# Design review: a nanobody against a YlxR domain-containing protein

The target was a YlxR domain-containing protein from Chloroflexota.

Target sequence, possibly one domain of the protein: MVKTQIPRPRHIPQRTCVACGGKKPKRELVRIIRTASGAAEVDPTGKRSGRGAYFCKAQACWESGLRRDRLEHVLRTKIGPENRQHLLEYGGGFTDGREREFEGAEGEAR

Starting nanobody (VHH), numbered sequentially along the chain: QVQLQESGGGLVQAGGSLRLSCAASGNTSSLYPMGWYRQAPGKEREFVAAITYFGTTNYADSVKGRFTISRDNAKNTVYLQMNSLKPEDTAVYYCASGRRKYWGQGTQVTVSS

In silico complex, binder last:
């Protein structure tokens, strides 16, 4: 019987990268939130309260999304030059579009 | 390790221009973002301008429209073109690389009125 339902695939929450427009499972993206002070910060766990936006774990998406007003528009806030520089530095930790584990603070020790 | 060498500083009259260069050598696989910070006597070091691996630029508000950062990837060199200089631009200018892990020794820029 063709009408037999196929078991539902597992639903994995998906989000859209504000830079490239790609839809990906949330775990493949990095969330950036607007804080109470209006600053934009990386939210590594994705659980912080606030308006959020997502980038791919790829340097190209971080640069593209921060080159324009895309992140500011989605977060409905202004991102000053030093805040923008911090975010560009964070995105610089991803290379060649490949995922790389973020190390947190500045420093290259592993 | 990365070594950074600044050049191009000097004394210039207000309204004048200077071009700073920062040449990187050593293990250059993680140079970006590269950029410039400055420190005037008695003040904290402040962000000036930076450029990323894919060419995204970022400028402090105090220098937008007057300073332009650019690069030559074949030479691993970053440039800061500083136009319409003002006495308040007087500072030691430092090149930074590797998400500010590496710093040059600095080059003095003095703008006389």
């Amino acid at each position: 019987m063709v009408k037999t339902q196929i078991p539902r695939p597992r639903h994995i929450p998906q989000r859209t990268c504000v830079a490239c427009g790609g839809k990906k499972p949330k775990r493949e993206l990095v969330r950036i939130i607007r804080t109470a002070s209006g600053a934009a910060e990386v939210d590594p766990t994705g659980k912080r309260s606030g308006r959020g936006a997502y980038f791919c774990k790829a340097q190209a998406c971080w640069e593209s999304g921060l080159r324009r007003d895309r992140l500011e528009h989605v977060l409905r806030t202004k991102i000053g030059p030093e805040n923008r520089q911090h975010l560009l530095e964070y995105g610089g930790g991803f290379t060649d579009g490949r995922e790389r584990e973020f190390e947190g603070a500045e420093g290259e020790a592993r | 390790q990365v070594q950074l060498q600044e050049s191009g500083g000097g004394l210039v009259q207000a309204g004048g221009s200077l071009r700073l260069s920062c040449a990187a050598s050593g293990n250059t696989s993680s140079l970006y973002p590269m950029g410039w910070y400055r420190q005037a006597p008695g003040k904290e070091r402040e962000f000036v301008a930076a450029i990323t691996y894919f060419g995204t630029t970022n400028y402090a508000d105090s220098v937008k429209g007057r300073f332009t950062i650019s690069r030559d990837n074949a030479k691993n060199t970053v440039y800061l073109q500083m136009n319409s200089l003002k006495p308040e631009d007087t500072a030691v200018y430092y090149c930074a690389s590797g998400r500010r892990k590496y710093w040059g020794q600095g080059t003095q820029v003095t703008v006389s009125s």

All structures and binding effects described here were computed, not measured.

## Trial 1: S29F

S29F gave a large predicted loss against the starting design, which remained the incumbent. Neither serine nor phenylalanine at this CDR1 position kept a steady contact with the target. The binder shifted, and its framework residue F47 came away from target E82, so the added ring apparently disturbed the fit without finding a partner.

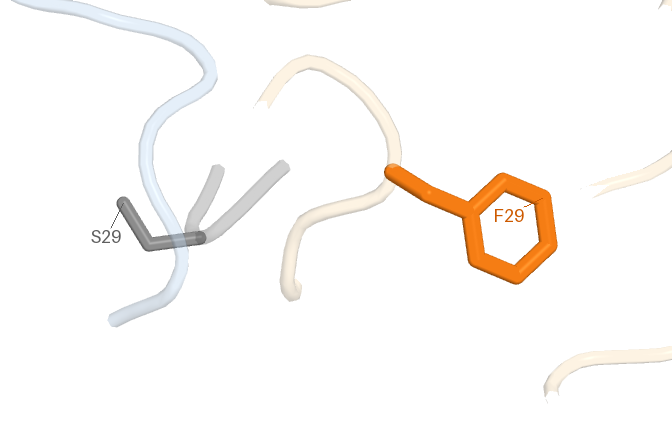
S29F, with the old binder laid onto the new pose, the old side chain gray and the new one orange; target residues, blue in close-ups, are too distant to be drawn. These views use one predicted model apiece and draw its polar contacts as dashes; a bond that most other predictions lack is treated as absent in the text.

## Trial 2: R99W

Predicted affinity fell sharply with R99W. In CDR3, the arginine had rested against target E89, whereas the tryptophan variant could not be placed reliably. A flexible, positive side chain probably suited that acidic neighbor better than a rigid, neutral ring system.

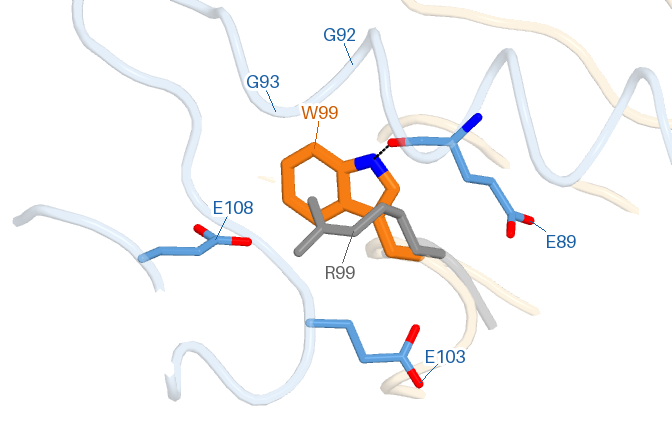
R99W, with target E89, G92, G93, E103 and E108.

## Trial 3: T52D

T52D was expected to hurt badly. The CDR2 threonine had hydrogen-bonded to target E63 and lain against both E63 and L88. With aspartate, the binding geometry became uncertain, plausibly because the mutation removed a hydrogen-bond donor and set a negative charge beside the glutamate.

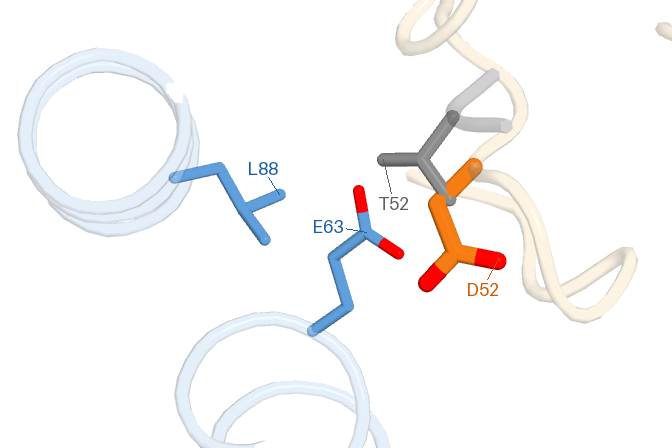
T52D, with target E63 and L88.

## Trial 4: N58Q+R100V

N58Q+R100V was expected to be a much weaker binder. N58 in CDR2 had hydrogen-bonded to target R84, Q85 and the backbone of P81, while R100 in CDR3 had formed a salt bridge with target E89. No dependable pose emerged. Glutamine may have been too long for the asparagine's network, and valine could not form a salt bridge, but the two effects were not separated.

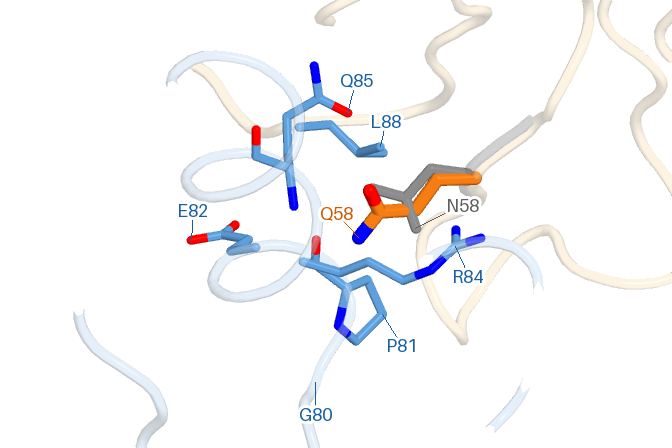
N58Q, laid onto the earlier design's pose, with target G80, P81, E82, R84, Q85 and L88.

## Trial 5: T52N+N58E

Predicted affinity was far lower for T52N+N58E. The pair altered both the threonine bonded to target E63 and the asparagine bonded to target P81, R84 and Q85, leaving the binder's position unresolved. Glutamate might have seemed a match for target R84, but its side chain could not donate a hydrogen bond to a backbone carbonyl as asparagine could. Either mutation may have caused the loss.

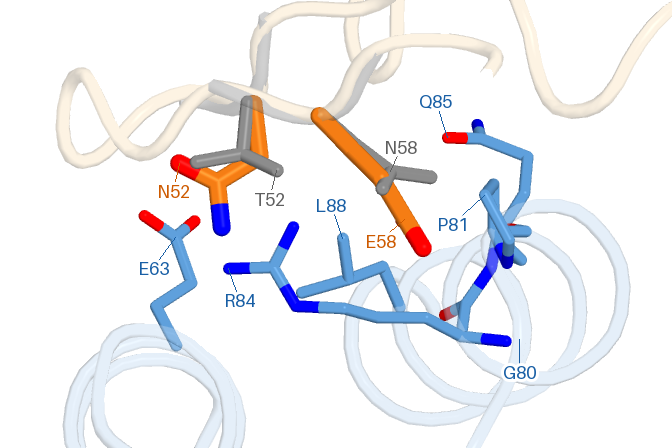
T52N+N58E, laid onto the earlier design's pose, with target E63, G80, P81, R84, Q85 and L88.

## Trial 6: F54H+R100K

F54H+R100K brought a large predicted loss. Binder F54 had leaned on target Q59 and E63, and binder R100 had paired with target E89. Although the mutations kept a ring and a positive charge, the complex could no longer be modelled with confidence. Histidine's greater polarity or lysine's lack of a broad guanidinium group may have mattered; neither was tested alone.

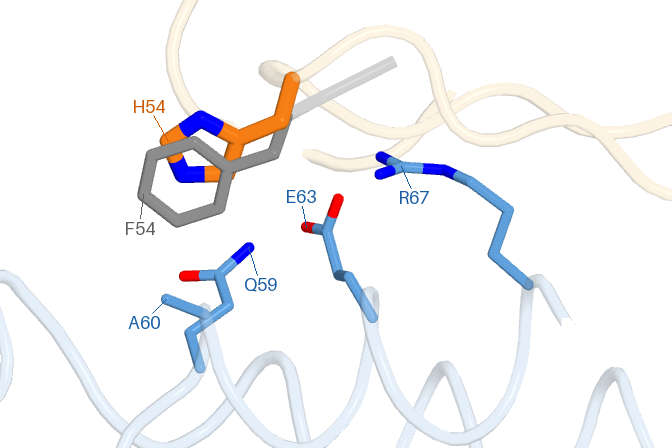
F54H, laid onto the earlier design's pose, with target Q59, A60, E63 and R67.

## Trial 7: T52P

With T52P, predicted affinity fell steeply. No reliable arrangement replaced the threonine's contacts with target E63 and L88. Proline offered no hydrogen-bond donor and may also have strained CDR2. Like aspartate and asparagine before it, it lacked the small hydroxyl-bearing side chain that seemed to fit here.

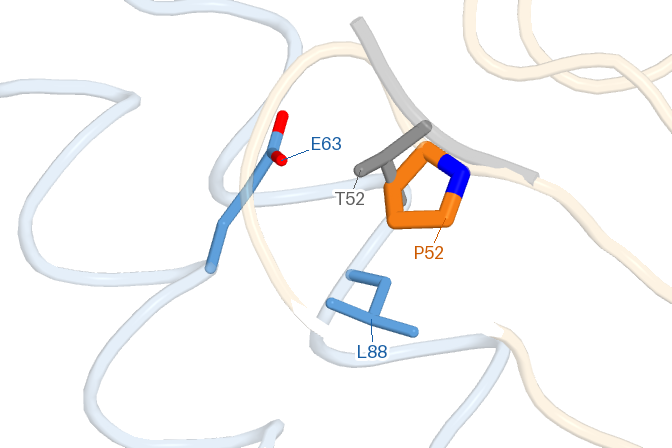
T52P, laid onto the earlier design's pose, with target E63 and L88.

## Trial 8: F54Y

F54Y gave a predicted gain, and the variant became the incumbent. The CDR2 tyrosine kept the phenylalanine's contacts with target Q59 and E63, including the backbone hydrogen bond to E63. It also touched target A60 and hydrogen-bonded to target D96. The pose shifted, separating binder F47 from target E82. The likeliest benefit was a hydroxyl that could reach an acidic partner while the ring went on packing.

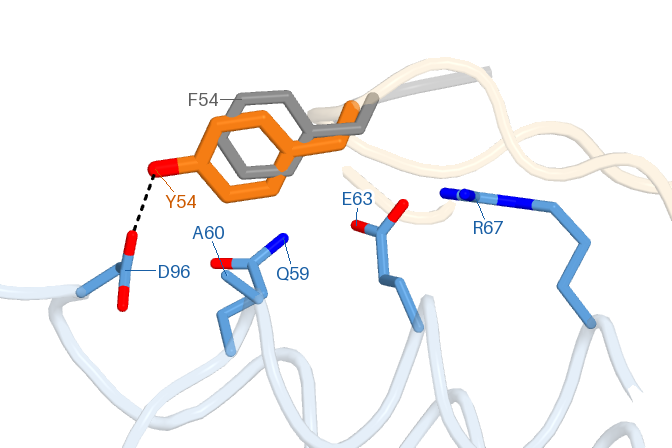
F54Y, with target Q59, A60, E63, R67 and D96.

## Trial 9: T28I

Added to the F54Y incumbent, T28I was expected to hurt severely. The CDR1 threonine had no persistent target contact, and the isoleucine variant had no trustworthy pose. The contacts did not explain this result.

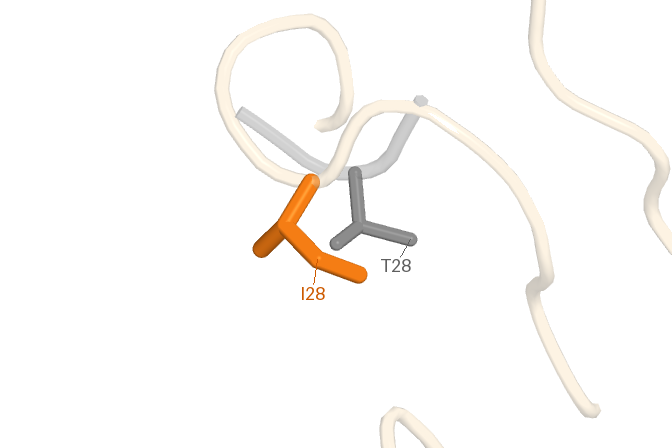
T28I, laid onto the earlier design's pose, with no target residue near enough to draw.

## Trial 10: S29F

S29F, now in the presence of Y54, again left predicted affinity far lower. Binder S29 had no steady target contact to lose, yet the mutant's placement became uncertain. An indirect effect on the shape of CDR1 was possible, though not demonstrated.

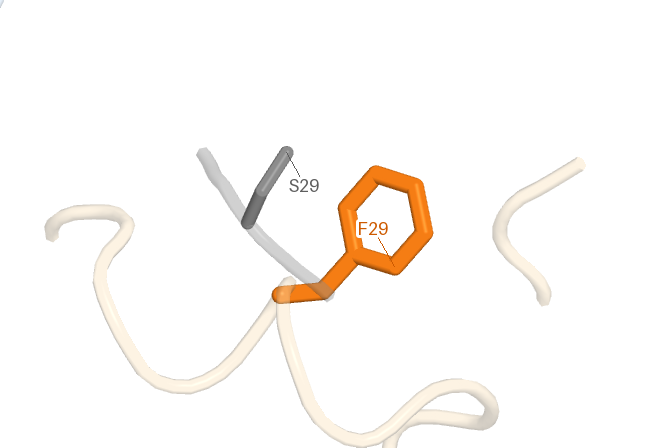
S29F, laid onto the earlier design's pose, with no target residue near enough to draw.

## Trial 11: T28I+G98P

A large predicted loss followed T28I+G98P. Neither T28 in CDR1 nor G98 in CDR3 had consistently touched the target, and the double mutant could not be positioned with confidence. Since T28I had already been costly alone, this trial said little about the proline.

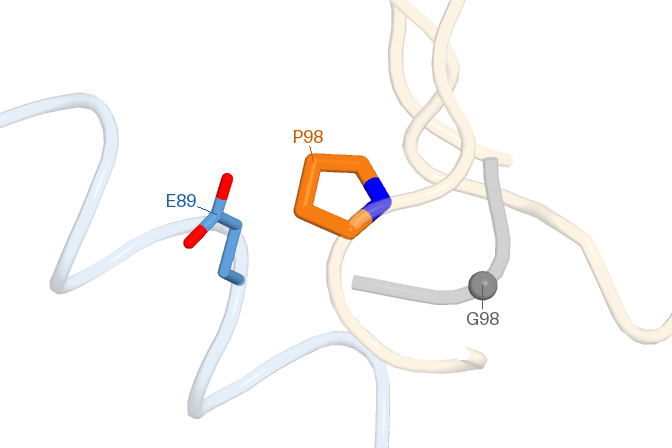
G98P, laid onto the earlier design's pose, with target E89.

## Trial 12: T28I+S29F

T28I+S29F was expected to be a far weaker binder than the incumbent. In a shifted pose, binder I28 reached target F102 and E103, while F29 still had no steady partner. CDR2 paid for the move: T52 left target L88, Y53 lost a backbone hydrogen bond to target E63, and Y54 left target A60. The new CDR1 packing apparently did not compensate.

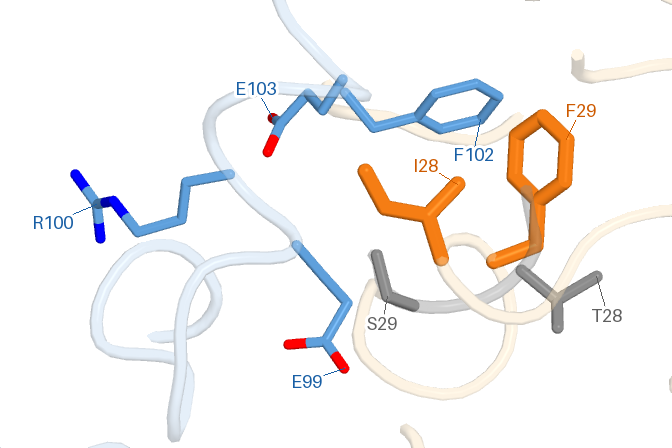
T28I+S29F, with the old binder laid onto the new pose and target E99, R100, F102 and E103 drawn.

## Trial 13: S29F+G98P

Predicted affinity dropped heavily with S29F+G98P. Both original binder residues lacked lasting target contacts, and the variant's pose was too uncertain to interpret. S29F alone had produced a large loss on this incumbent, so the proline's share remained unknown.

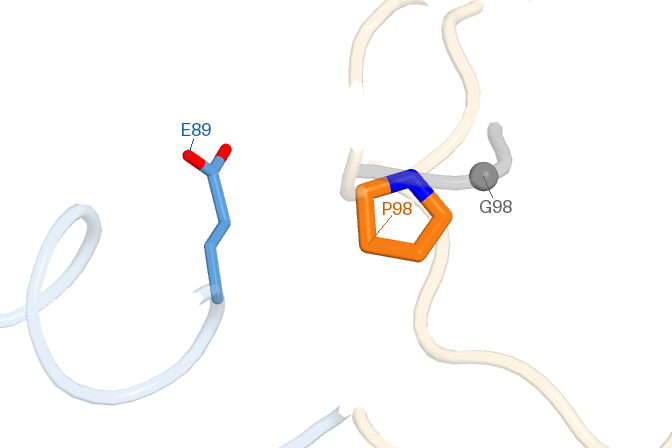
G98P from the S29F+G98P variant, laid onto the earlier design's pose, with target E89.

## Trial 14: G98P

G98P alone produced a large predicted loss. The glycine had made no steady target contact, but it directly preceded binder R99 and R100, which had engaged target E89 in the starting design. With proline, no convincing pose was found. Restricting the backbone here may have prevented CDR3 from presenting those arginines.

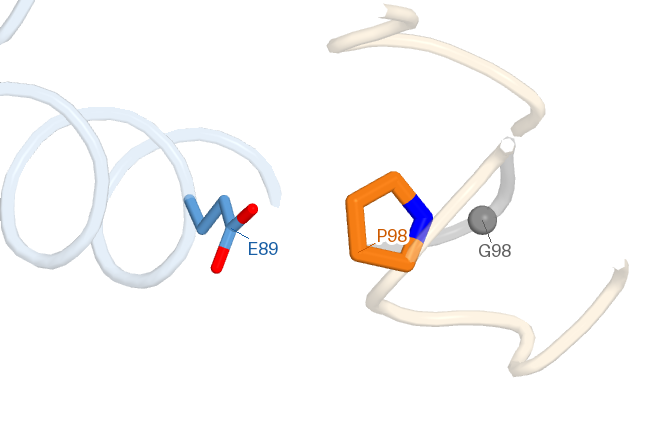
The single mutation G98P, laid onto the earlier design's pose, with target E89.

## Trial 15: Y54A

Y54A left predicted affinity about unchanged, and the incumbent kept Y54. Alanine only grazed target E63, giving up the tyrosine's contacts with target Q59, A60 and D96. As the pose shifted, binder T52 left target L88 and binder Y53 lost its backbone bond to target E63.

In exchange, CDR1 moved in, with L31 against target T95 and Y32 against target G92 and F102. These contacts may have offset the losses, suggesting that the ring at position 54 was dispensable when the binder could settle differently.

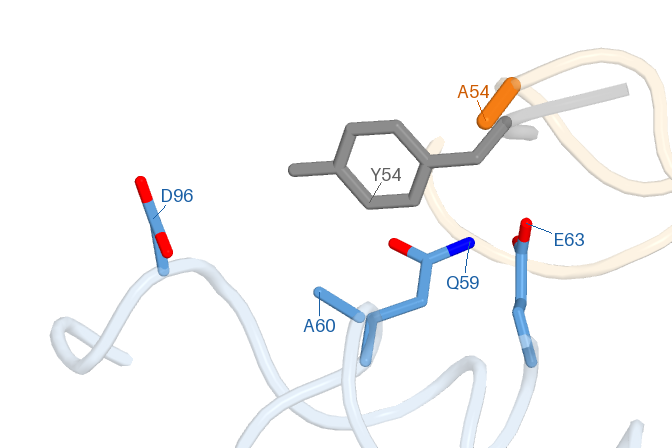
Y54A, with target Q59, A60, E63 and D96.

## Trial 16: S29F+P33I

Predicted affinity rose sharply with S29F+P33I, and both mutations joined F54Y in the incumbent. Binder P33 had touched only target E89, whereas I33 lay against both L88 and E89. The pose shifted, and F29 settled against target G93, T95 and E103, where serine had had no steady partner. Binder Y32 gained packing with target Q59 and G92 and a hydrogen bond to target E63. CDR2 gave up some contact: T52 with target L88, Y53 with target E63, and Y54 with target Q59.

S29F alone had been predicted to hurt this same incumbent, so P33I made the difference between those two variants. Replacing proline may have freed CDR1 to seat its aromatic rings while supplying a hydrophobic partner for target L88. P33I was never tried alone, however, so the contribution of F29 remained unknown.

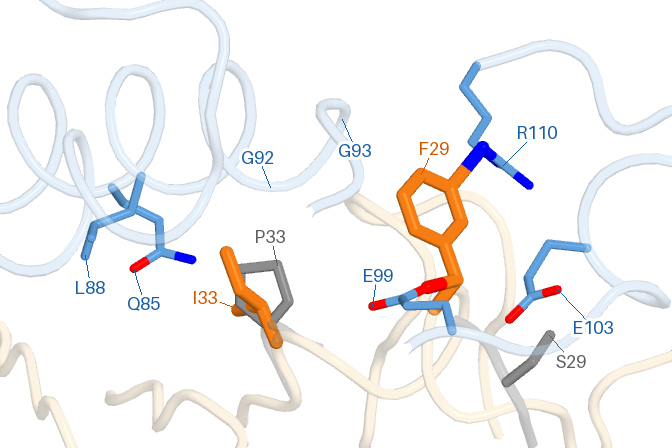
S29F+P33I, with the old binder laid onto the new pose and target Q85, L88, G92, G93, E99, E103 and R110 drawn.

## Trial 17: N58T

N58T was expected to hurt greatly. Asparagine had hydrogen-bonded to target Q85 and the backbone of P81 while resting against R84. Threonine bonded to R84 and Q85 but merely touched P81. Elsewhere, binder A50 met target Q85 and binder R100 met target H86, but framework Y37 lost its hydrogen bond to target E89 and framework D61 left target P81. The shorter side chain probably could not reach the backbone carbonyl, and the new contacts seemed a poor substitute.

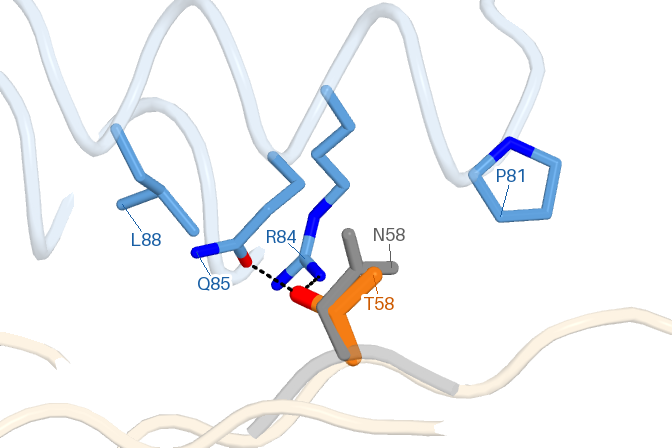
N58T, with target P81, R84, Q85 and L88.

## Trial 18: N27K+R99Y

Predicted affinity was lower with N27K+R99Y. In CDR1, N27 had brushed target F102, whereas lysine held no steady contact. In CDR3, R99 had lain against target E89 and G93; tyrosine contacted E89 and G92 and hydrogen-bonded to the G92 backbone. Losing the positive charge near E89 may have outweighed that bond, consistent with R99W, though N27K could also have contributed.

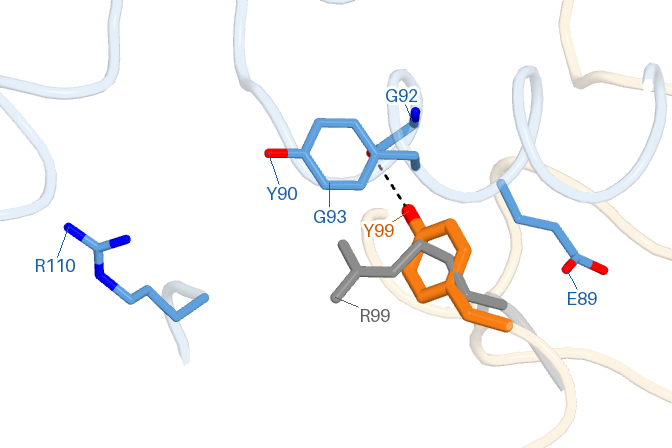
R99Y, with target E89, Y90, G92, G93 and R110.

## Trial 19: Y102H

Y102H made no appreciable difference to predicted affinity and was not carried forward. Neither residue at this CDR3 position engaged the target steadily. Binder F47 gained contact with target P81 and binder R99 with target Y90, while binder R100 lost its salt bridge to target E89. These indirect changes may have roughly cancelled.

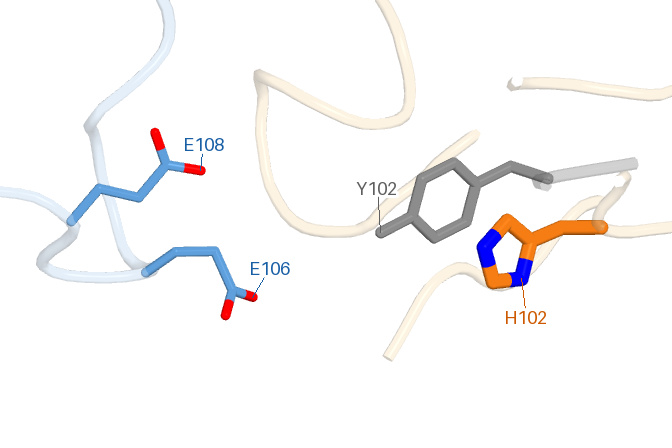
Y102H, with target E106 and E108.

## Final design: S29F+P33I+F54Y

The best design was the incumbent from trial 16. It had a confidently modelled interface and was expected to be a much stronger binder than the starting nanobody.

Final sequence: QVQLQESGGGLVQAGGSLRLSCAASGNTFSLYIMGWYRQAPGKEREFVAAITYYGTTNYADSVKGRFTISRDNAKNTVYLQMNSLKPEDTAVYYCASGRRKYWGQGTQVTVSS

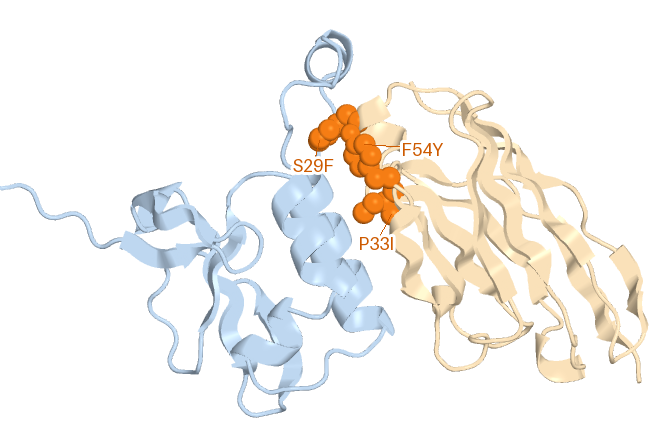
The whole final complex, with the target pale blue, the binder pale orange and the side chains changed by S29F+P33I+F54Y as orange spheres.

## What the predictions favored

The predictions favored small, neutral hydrogen-bonding side chains in CDR2: T52 for target E63, T56 for target E63 and R67, and N58 for target Q85 and the P81 backbone. Every variant that changed position 52 or 58 gave a large predicted loss. At position 54, tyrosine was preferred to phenylalanine, although alanine did about as well as tyrosine and the final Y54 contacted only target E63.

Around target E89, the favored partners were positive charges and hydrogen-bond donors, namely binder R99, R100 and Y37. Framework F47 and D61 added contact with target Q85 and P81, respectively. In CDR1, the favored arrangement combined an aliphatic I33 against target L88 and E89, an aromatic Y32 bonded to target E63, and F29 against target G93, T95 and E103. F29 was favored only alongside I33.

The predictions argued against a negative charge beside target E63, proline at binder position 52 or 98, isoleucine at 28, longer or shorter replacements for N58, and aromatic replacements for R99.